A tryptophan on a strand of the target, a hemerythrin from Alphaproteobacteria, marked a site otherwise built of loops and helices and rich in arginine and aspartate. The binder was an antibody Fv. No binding was measured: the structures were computed, and every outcome was inferred from them.

Target sequence: MNEQAIAPGERVVDVRIIDPGVRHTIIQQLFSHLRDGQTLQLVVDHNPRRLKLLLEAGSGGRFSWDDLESGPDVWRVRIGRGGRA

Starting Fv: VH: DVQLQESGPSLVKPSQTLSLTCSVTGDSIEFRSWSWIRKFPGNRLEYMGYVSDKGKTYYNPSLKSRISITRDTSKNQYYLDLNSVTTEDTATYYCANDGGWYWGQGTLVTVSA VL: DIVLTQSPATLSVTPGNSVSLSCRASQSVSNKLHWYQQKSHESPRLLIKYAKNLLSGIPSRFSGSGSGTDFTLSINSVETEDFGMYFCQQVEGSNKTFGGGTKLEIK

Predicted structure:
């Protein structure tokens, strides 16, 4: 396992078990509560490009997005808020 | 809501190519991996393969390169081609997203002379 | 390929009783095993992902357990709507094979 898959204090949220209809709401709430320097890992079962665009639009580009896995079965992304990218 | 619908012939002759279309509504196919699964008489399910969000494919080795799965994102459809069919390919064919959340209703394809 | 063996092939039960359905893998799949229900004339419906995670909208009488090679789907107090086929599927490999199924039928 890649030790870089979890940063200190980072939450890992397995979205693959969450009903698709409520995923974006839950993720936006979790993202809104991140402090500078904190990150969140999302594990999803689809390409999260639309989520990236949504967060980018809502943050004015003040977030970070690091693709840790890029399919075809699992997408894993690390997101952060407000810090120096 | 995401919906999937299989379409294609219900009867195919041996040695021909079985061609099916899955039409997807309610979401764009470019964001997911999409699979074909078939159910034989006797209720056995066989995973046939997938096409990924990037257009890459995986195929079940048991189909011995007879299978092709392709997609057309502009039509929001993906396709199954199964070459050189025999009566043993008679089954109900399902399209589904590869994560298993969304399934088509299934279409029975009979291979008969 | 990873072979999944489901047992029993058929399970007859009186509504109100509890049952357990077995799925055994030919090699470890860690927690990467899903359970589906398929009723007559319907498409498969996802019940449980990753061995034990009950999906939203699935009745709480369903539960899953196990890891590695030995997995169980349990149904407490079977209801008449539960009769049908149950399949396990492993997603450890790219060839996401299914088990042979267990038919749950009224006794």

Numbering ran sequentially along each chain. Residues marked VH or VL belong to the binder, and the rest to the target. Initially, CDR-H1 faced Asn47, Arg49 and Arg50, while CDR-H2 met Ser70, Pro72 and Trp75. VH Trp101 of CDR-H3 lay against Ile17 through Pro20, and CDR-L2 met Arg16 and Ile17. Each trial altered the baseline, the best design up to that point.

The first trial put aspartate in place of VH Lys56, which on this prediction would make binding about the same. Neither residue at this CDR-H2 position made steady contact with the target, probably explaining why the charge reversal mattered so little.

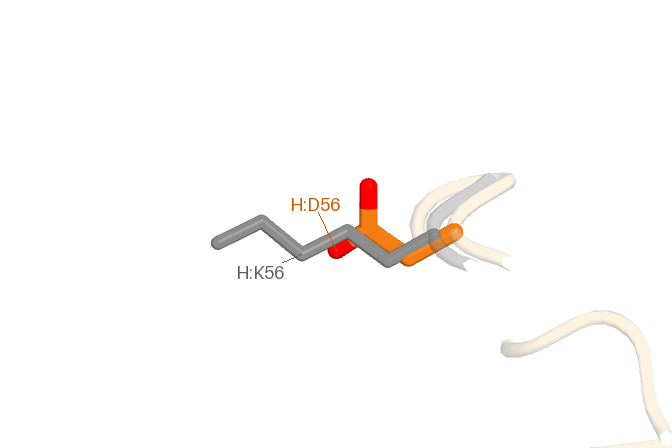
Aspartate in place of VH Lys56, with no target residue near enough to draw; close-ups show old side chains gray, new ones orange and target residues blue. Throughout, dashed lines are the polar contacts of just the one model drawn; the discussion ignores those that don't recur across predictions.

With isoleucine in place of VH Asp98, the modelled grip was far tighter than before. The CDR-H3 aspartate had sat near the target's Asp73, one negative charge against another, whereas isoleucine packed against that residue. Relief of repulsion and the new packing probably both contributed. This variant became the baseline.

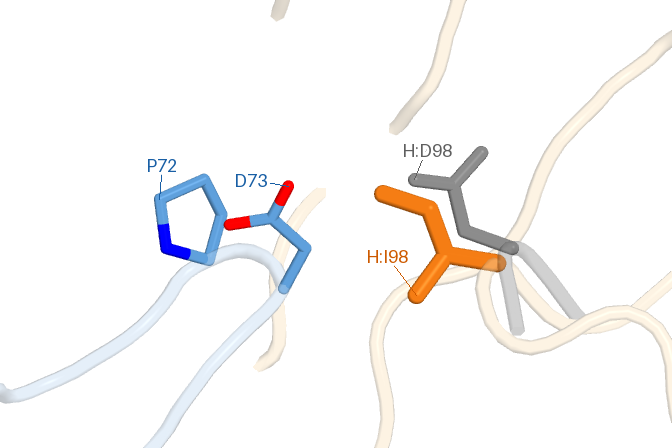
Isoleucine in place of VH Asp98, beside the target's Pro72 and Asp73.

Glutamine in place of VH Phe31 likely made a far looser binder, by prediction. The backbone hydrogen bond from this CDR-H1 position to Asn47 survived, but packing against Asn47, Arg49 and Arg50 vanished, as did the salt bridge from VH Glu30 to Arg49. An aromatic ring offers arginines a broad, flat surface, which a flexible amide apparently could not replace.

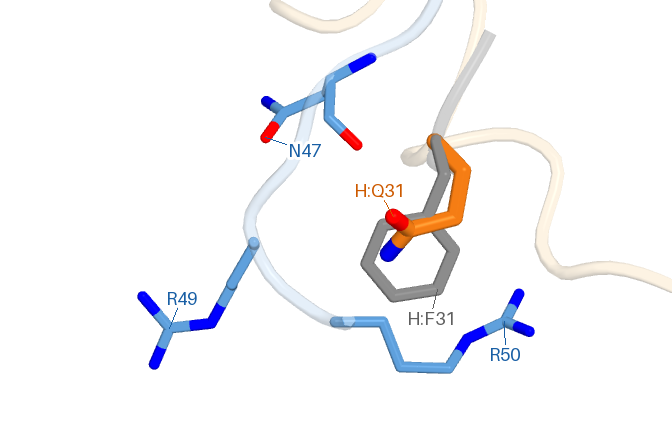
Glutamine in place of VH Phe31, with the target's Asn47, Arg49 and Arg50.

Proline in place of VH Phe31, with asparagine in place of VL Tyr50, decreased the predicted affinity. Proline held on to Asn47 but not the arginines, and the salt bridges from VH Asp27 to Arg50 and VH Glu30 to Arg49 disappeared. In CDR-L2, tyrosine had packed against Arg16 and hydrogen-bonded to it, whereas asparagine only grazed it. Either lost ring could have been responsible.

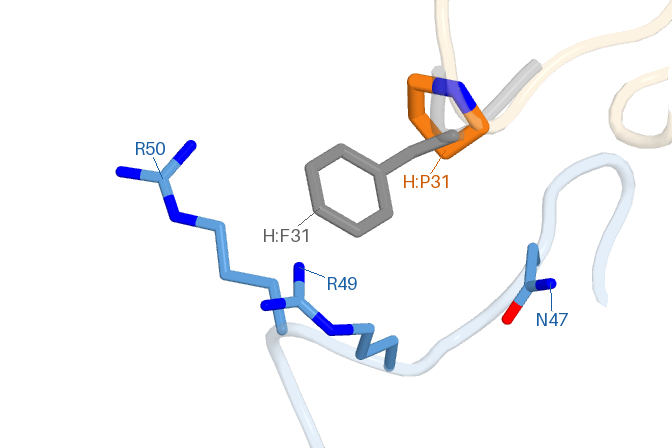
Proline in place of VH Phe31, with the target's Asn47, Arg49 and Arg50.

The next trial combined aspartate in place of VH Arg32, glycine in place of VH Lys54 and tyrosine in place of VL Lys32. The computed hold was looser. The aspartate removed a positive charge near Arg50, but glycine gave up the lysine's hydrogen bond to the Ser70 backbone, and tyrosine merely brushed Arg16. The lost bond was a plausible cause, though it was not isolated.

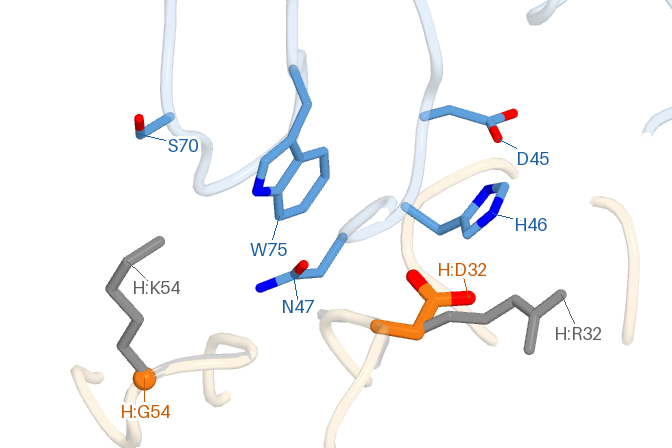
Aspartate in place of VH Arg32 and glycine in place of VH Lys54, with the target's Asp45, His46, Asn47, Ser70 and Trp75.

Aspartate in place of VH Arg32, now with glycine in place of VH Tyr58, was predicted to make binding stronger. The like-charge encounter with Arg50 ended, the aspartate packed against His46, and VL Lys49 gained a hydrogen bond to the Arg16 backbone. VH position 58 had no steady contact either way. Charge relief was a reasonable explanation, but the two changes could not be separated, and both entered the baseline.

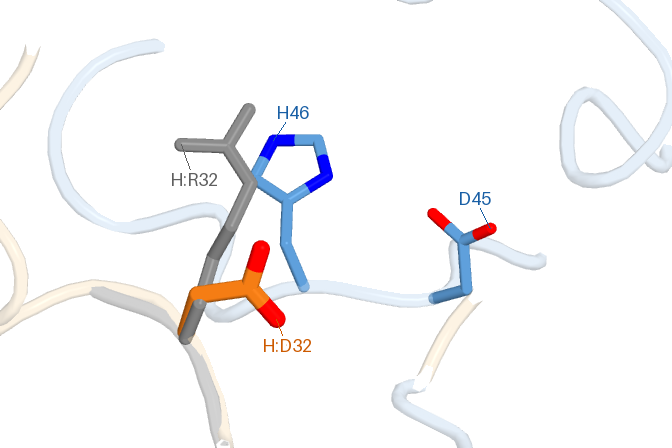
Aspartate in place of VH Arg32, beside the target's Asp45 and His46.

With lysine in place of VL Ser30 and aspartate in place of VL Lys32, the expected grip was about as tight as before. Neither CDR-L1 position engaged the target steadily, before or after, and the baseline stood.

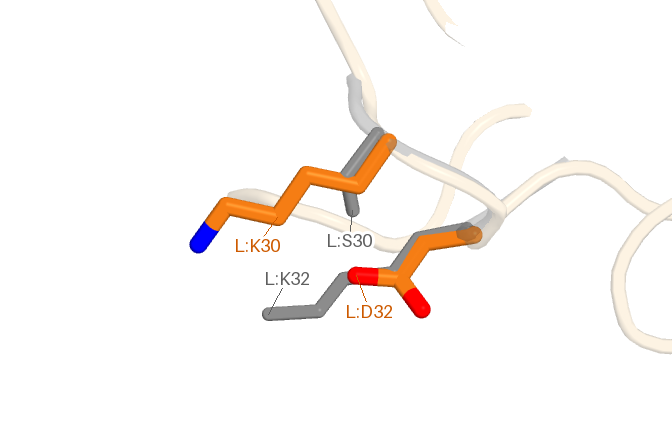
Lysine in place of VL Ser30 and aspartate in place of VL Lys32, with no target residue in range.

Tyrosine in place of VL Glu92 gave a binder predicted to be neither appreciably tighter nor looser. Like the glutamate, the ring found no lasting partner on the target from this CDR-L3 position.

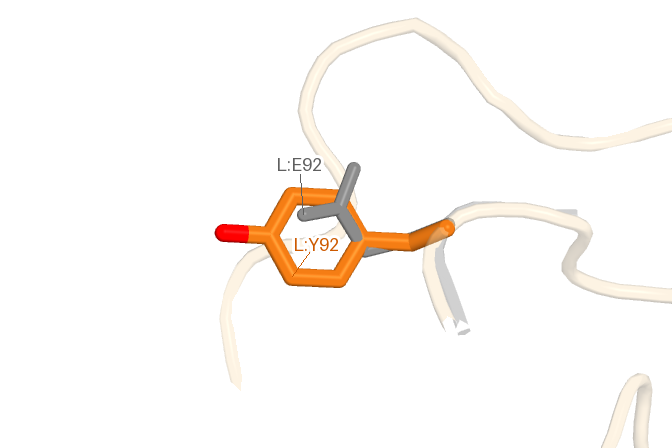
Tyrosine in place of VL Glu92, with no target residue close enough to show.

Tryptophan in place of VH Glu30, with leucine in place of VH Lys54, greatly decreased the modelled affinity. Tryptophan traded a salt bridge with Arg49 for packing, and leucine could not make the hydrogen bond to Ser70. VH Phe31 also lost its packing against Asn47. A new salt bridge from VH Asp53 to Arg49 evidently did not make up for these losses.

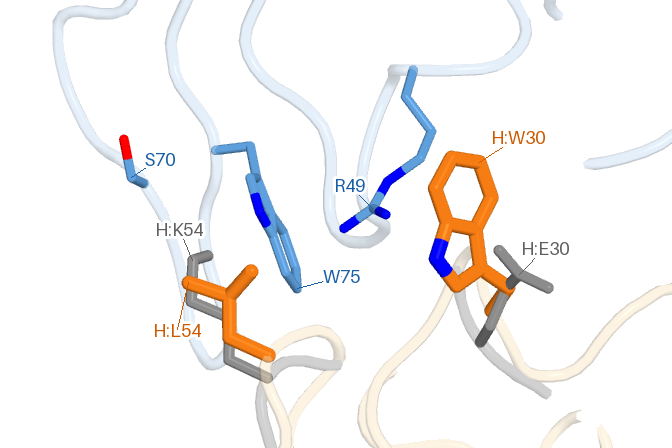
Tryptophan in place of VH Glu30 and leucine in place of VH Lys54, with the target's Arg49, Ser70 and Trp75.

Another trial paired isoleucine in place of VH Phe31 with serine in place of VL Tyr50. The predicted hold was far looser. Both kept their hydrogen bonds, isoleucine through its backbone to Asn47 and serine to Arg16, yet neither kept the packing. Despite new contacts nearby, the result suggested that hydrogen bonds could not stand in for the rings.

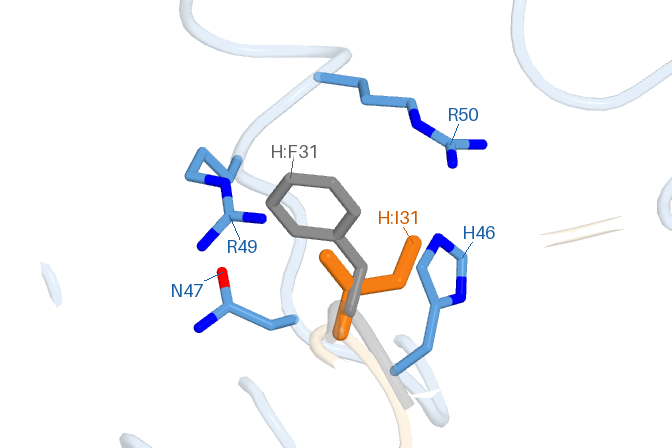
Isoleucine in place of VH Phe31, with the target's His46, Asn47, Arg49 and Arg50.

On prediction, arginine in place of VL Leu54 would leave binding much as it was. Although it lay in CDR-L2, the position made no steady target contact with either side chain.

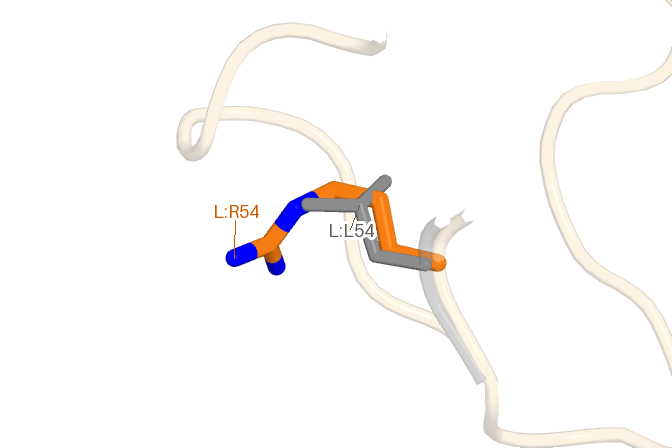
Arginine in place of VL Leu54, with no target residue nearby to draw.

With asparagine in place of VH Phe31, glutamate in place of VH Asp53 and leucine in place of VH Ile98, the computed grip was far looser. Asparagine reached Arg49 and Arg50 but lost the backbone bond to Asn47. The longer glutamate still packed against Asn47 and Trp75 but dropped its own hydrogen bond to Asn47, and leucine scarcely met Asp73. The bond from VH Lys54 to Ser70 also went, so no single cause stood out.

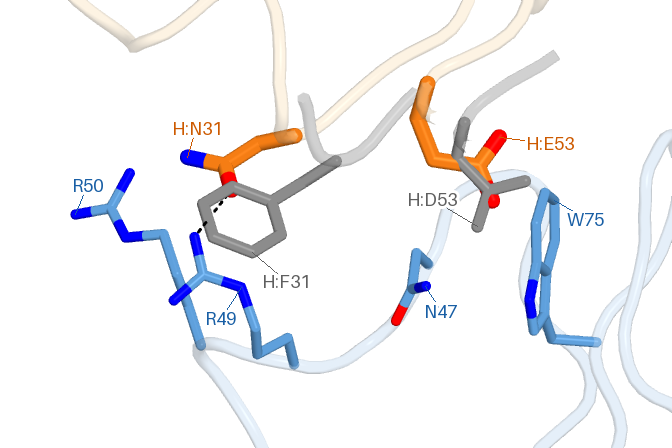
Asparagine in place of VH Phe31 and glutamate in place of VH Asp53, with the target's Asn47, Arg49, Arg50 and Trp75.

Leucine in place of VH Ile98, with proline in place of VL Val91, made a much looser binder in the model. Leucine still packed against Asp73, and proline, like valine, only skimmed it. However, VL Lys96 stopped packing against Asp73, and the negative VL Glu92 came close to it. Proline may have distorted CDR-L3, though a cost from leucine could not be excluded.

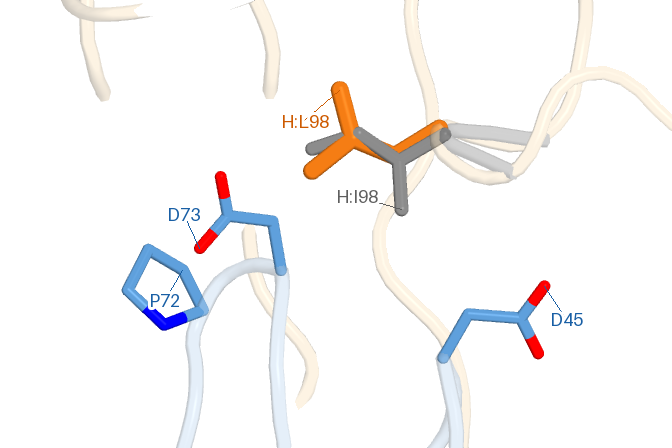
Leucine in place of VH Ile98, with the target's Asp45, Pro72 and Asp73.

Phenylalanine in place of VL Tyr50, with isoleucine in place of VL Asn53, scarcely altered the predicted affinity. Phenylalanine lost the hydrogen bond to Arg16 but packed against Arg16 and Ile17, while isoleucine kept the contact with Ile17. In this pairing, at least, the tyrosine hydroxyl seemed dispensable.

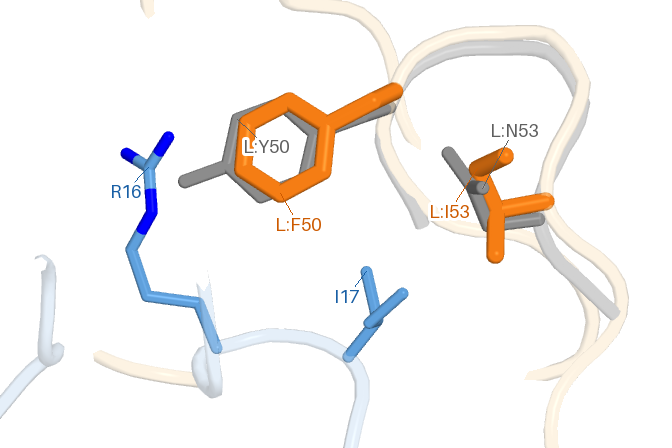
Phenylalanine in place of VL Tyr50 and isoleucine in place of VL Asn53, against the target's Arg16 and Ile17.

Next came glutamate in place of VH Asp27 and tryptophan in place of VL Tyr50. The expected hold was far looser. Glutamate kept the charge but lost the salt bridge to Arg50, and tryptophan packed against Arg16 without a hydrogen bond. VH Phe31 lost packing against Asn47, and VL Lys49 its bond to Arg16. Either side chain may have been too large for its place.

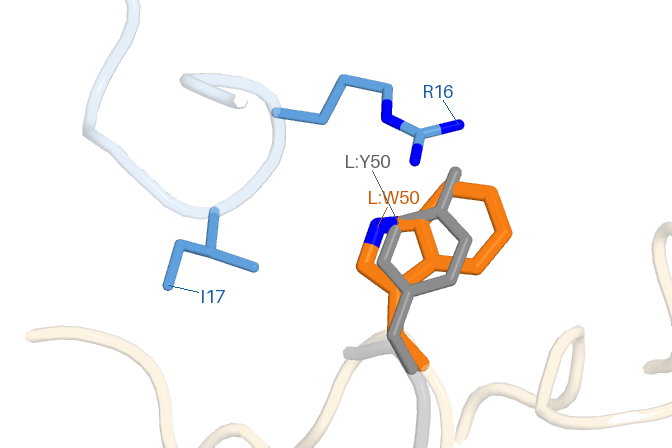
Tryptophan in place of VL Tyr50, with the target's Arg16 and Ile17.

Phenylalanine in place of VH Gly100, aspartate in place of VL Lys32 and arginine in place of VL Leu54 would together make binding stronger, on this prediction. None touched the target steadily, and VH Asp32 lost its packing against His46, so the contacts did not explain the gain. Both VL changes had appeared in neutral trials, which hinted at the CDR-H3 phenylalanine, but it was never tested alone. All three joined the baseline.

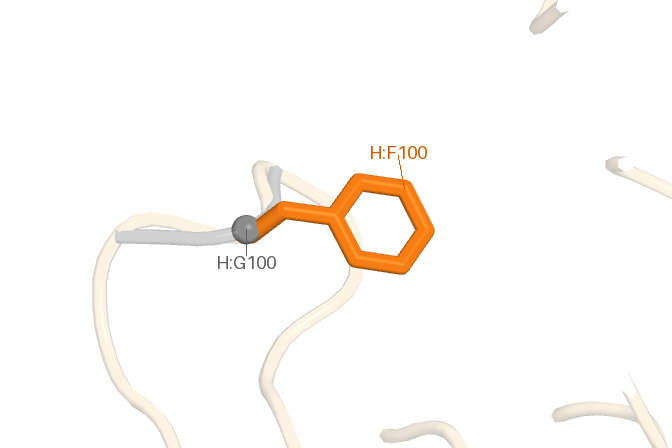
Phenylalanine in place of VH Gly100, with no target residue within drawing range.

With aspartate in place of VH Gly99, the predicted grip was far looser. The CDR-H3 glycine had lain just within reach of Asp45, and the variant could not be placed reliably on the target. Added bulk and a second negative charge there were possible reasons.

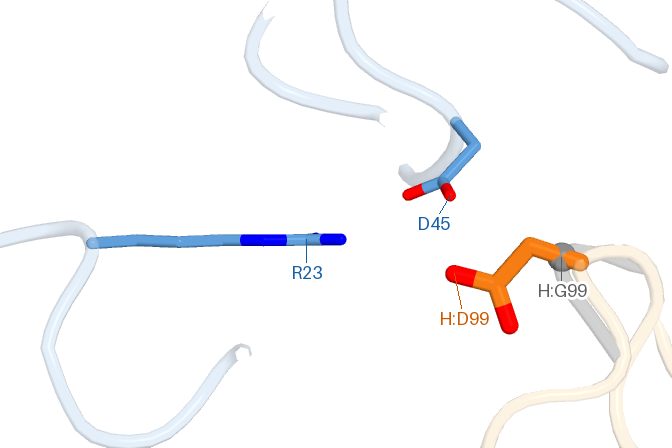
Aspartate in place of VH Gly99, with the target's Arg23 and Asp45.

Valine in place of VH Phe31, lysine in place of VH Asp53 and methionine in place of VH Tyr102 gave a far looser binder by computation. The original residues had engaged Asn47, Arg49, Arg50, Trp75 and Pro20 between them. No trustworthy binding arrangement emerged, so the new contacts and each change's share remained unknown.

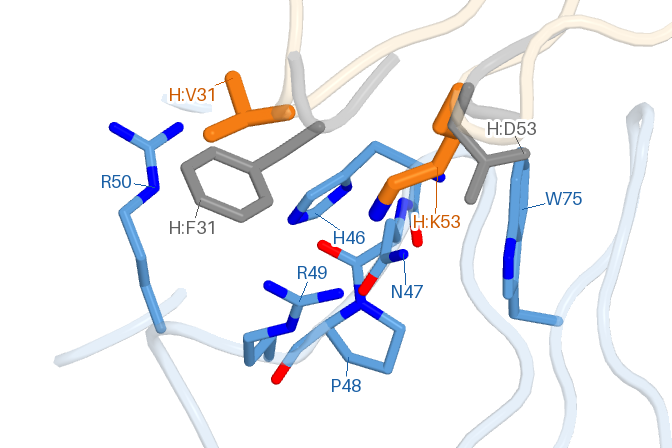
Valine in place of VH Phe31 and lysine in place of VH Asp53, laid onto the earlier design's pose near the target's Asn47, Arg49, Arg50 and Trp75.

The best design carried VH Asp32, VH Gly58, VH Ile98, VH Phe100, VL Asp32 and VL Arg54. Its interface was modelled with confidence, and its predicted binding was far stronger than the start's.

Final Fv: VH: DVQLQESGPSLVKPSQTLSLTCSVTGDSIEFDSWSWIRKFPGNRLEYMGYVSDKGKTGYNPSLKSRISITRDTSKNQYYLDLNSVTTEDTATYYCANIGFWYWGQGTLVTVSA VL: DIVLTQSPATLSVTPGNSVSLSCRASQSVSNDLHWYQQKSHESPRLLIKYAKNRLSGIPSRFSGSGSGTDFTLSINSVETEDFGMYFCQQVEGSNKTFGGGTKLEIK

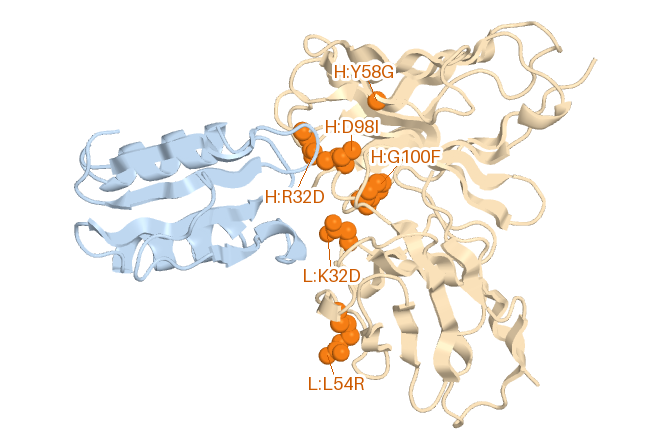
The final complex, with the target pale blue, the binder pale orange and side chains differing from the start as orange spheres.

The predictions favored rings against this target's arginines: VH Phe31 at Arg49 and Arg50, and tyrosine or perhaps phenylalanine at VL position 50 against Arg16. They favored isoleucine over aspartate at VH position 98, beside Asp73. The preferred designs kept VH Asp27 for Arg50, VH Asp53 for Asn47 and Trp75, and VH Lys54 for the Ser70 backbone, although these were only ever changed in combination. VH Trp101 along Ile17 through Pro20, VL Lys49 at Asp45 and VL Lys96 at Asp73 also carried the interface but went untested. The models argued against giving up the ring of VH Phe31, against acids at VH positions 98 and 99 and, less firmly, against arginine at VH position 32 or longer acids at VH positions 27 and 53.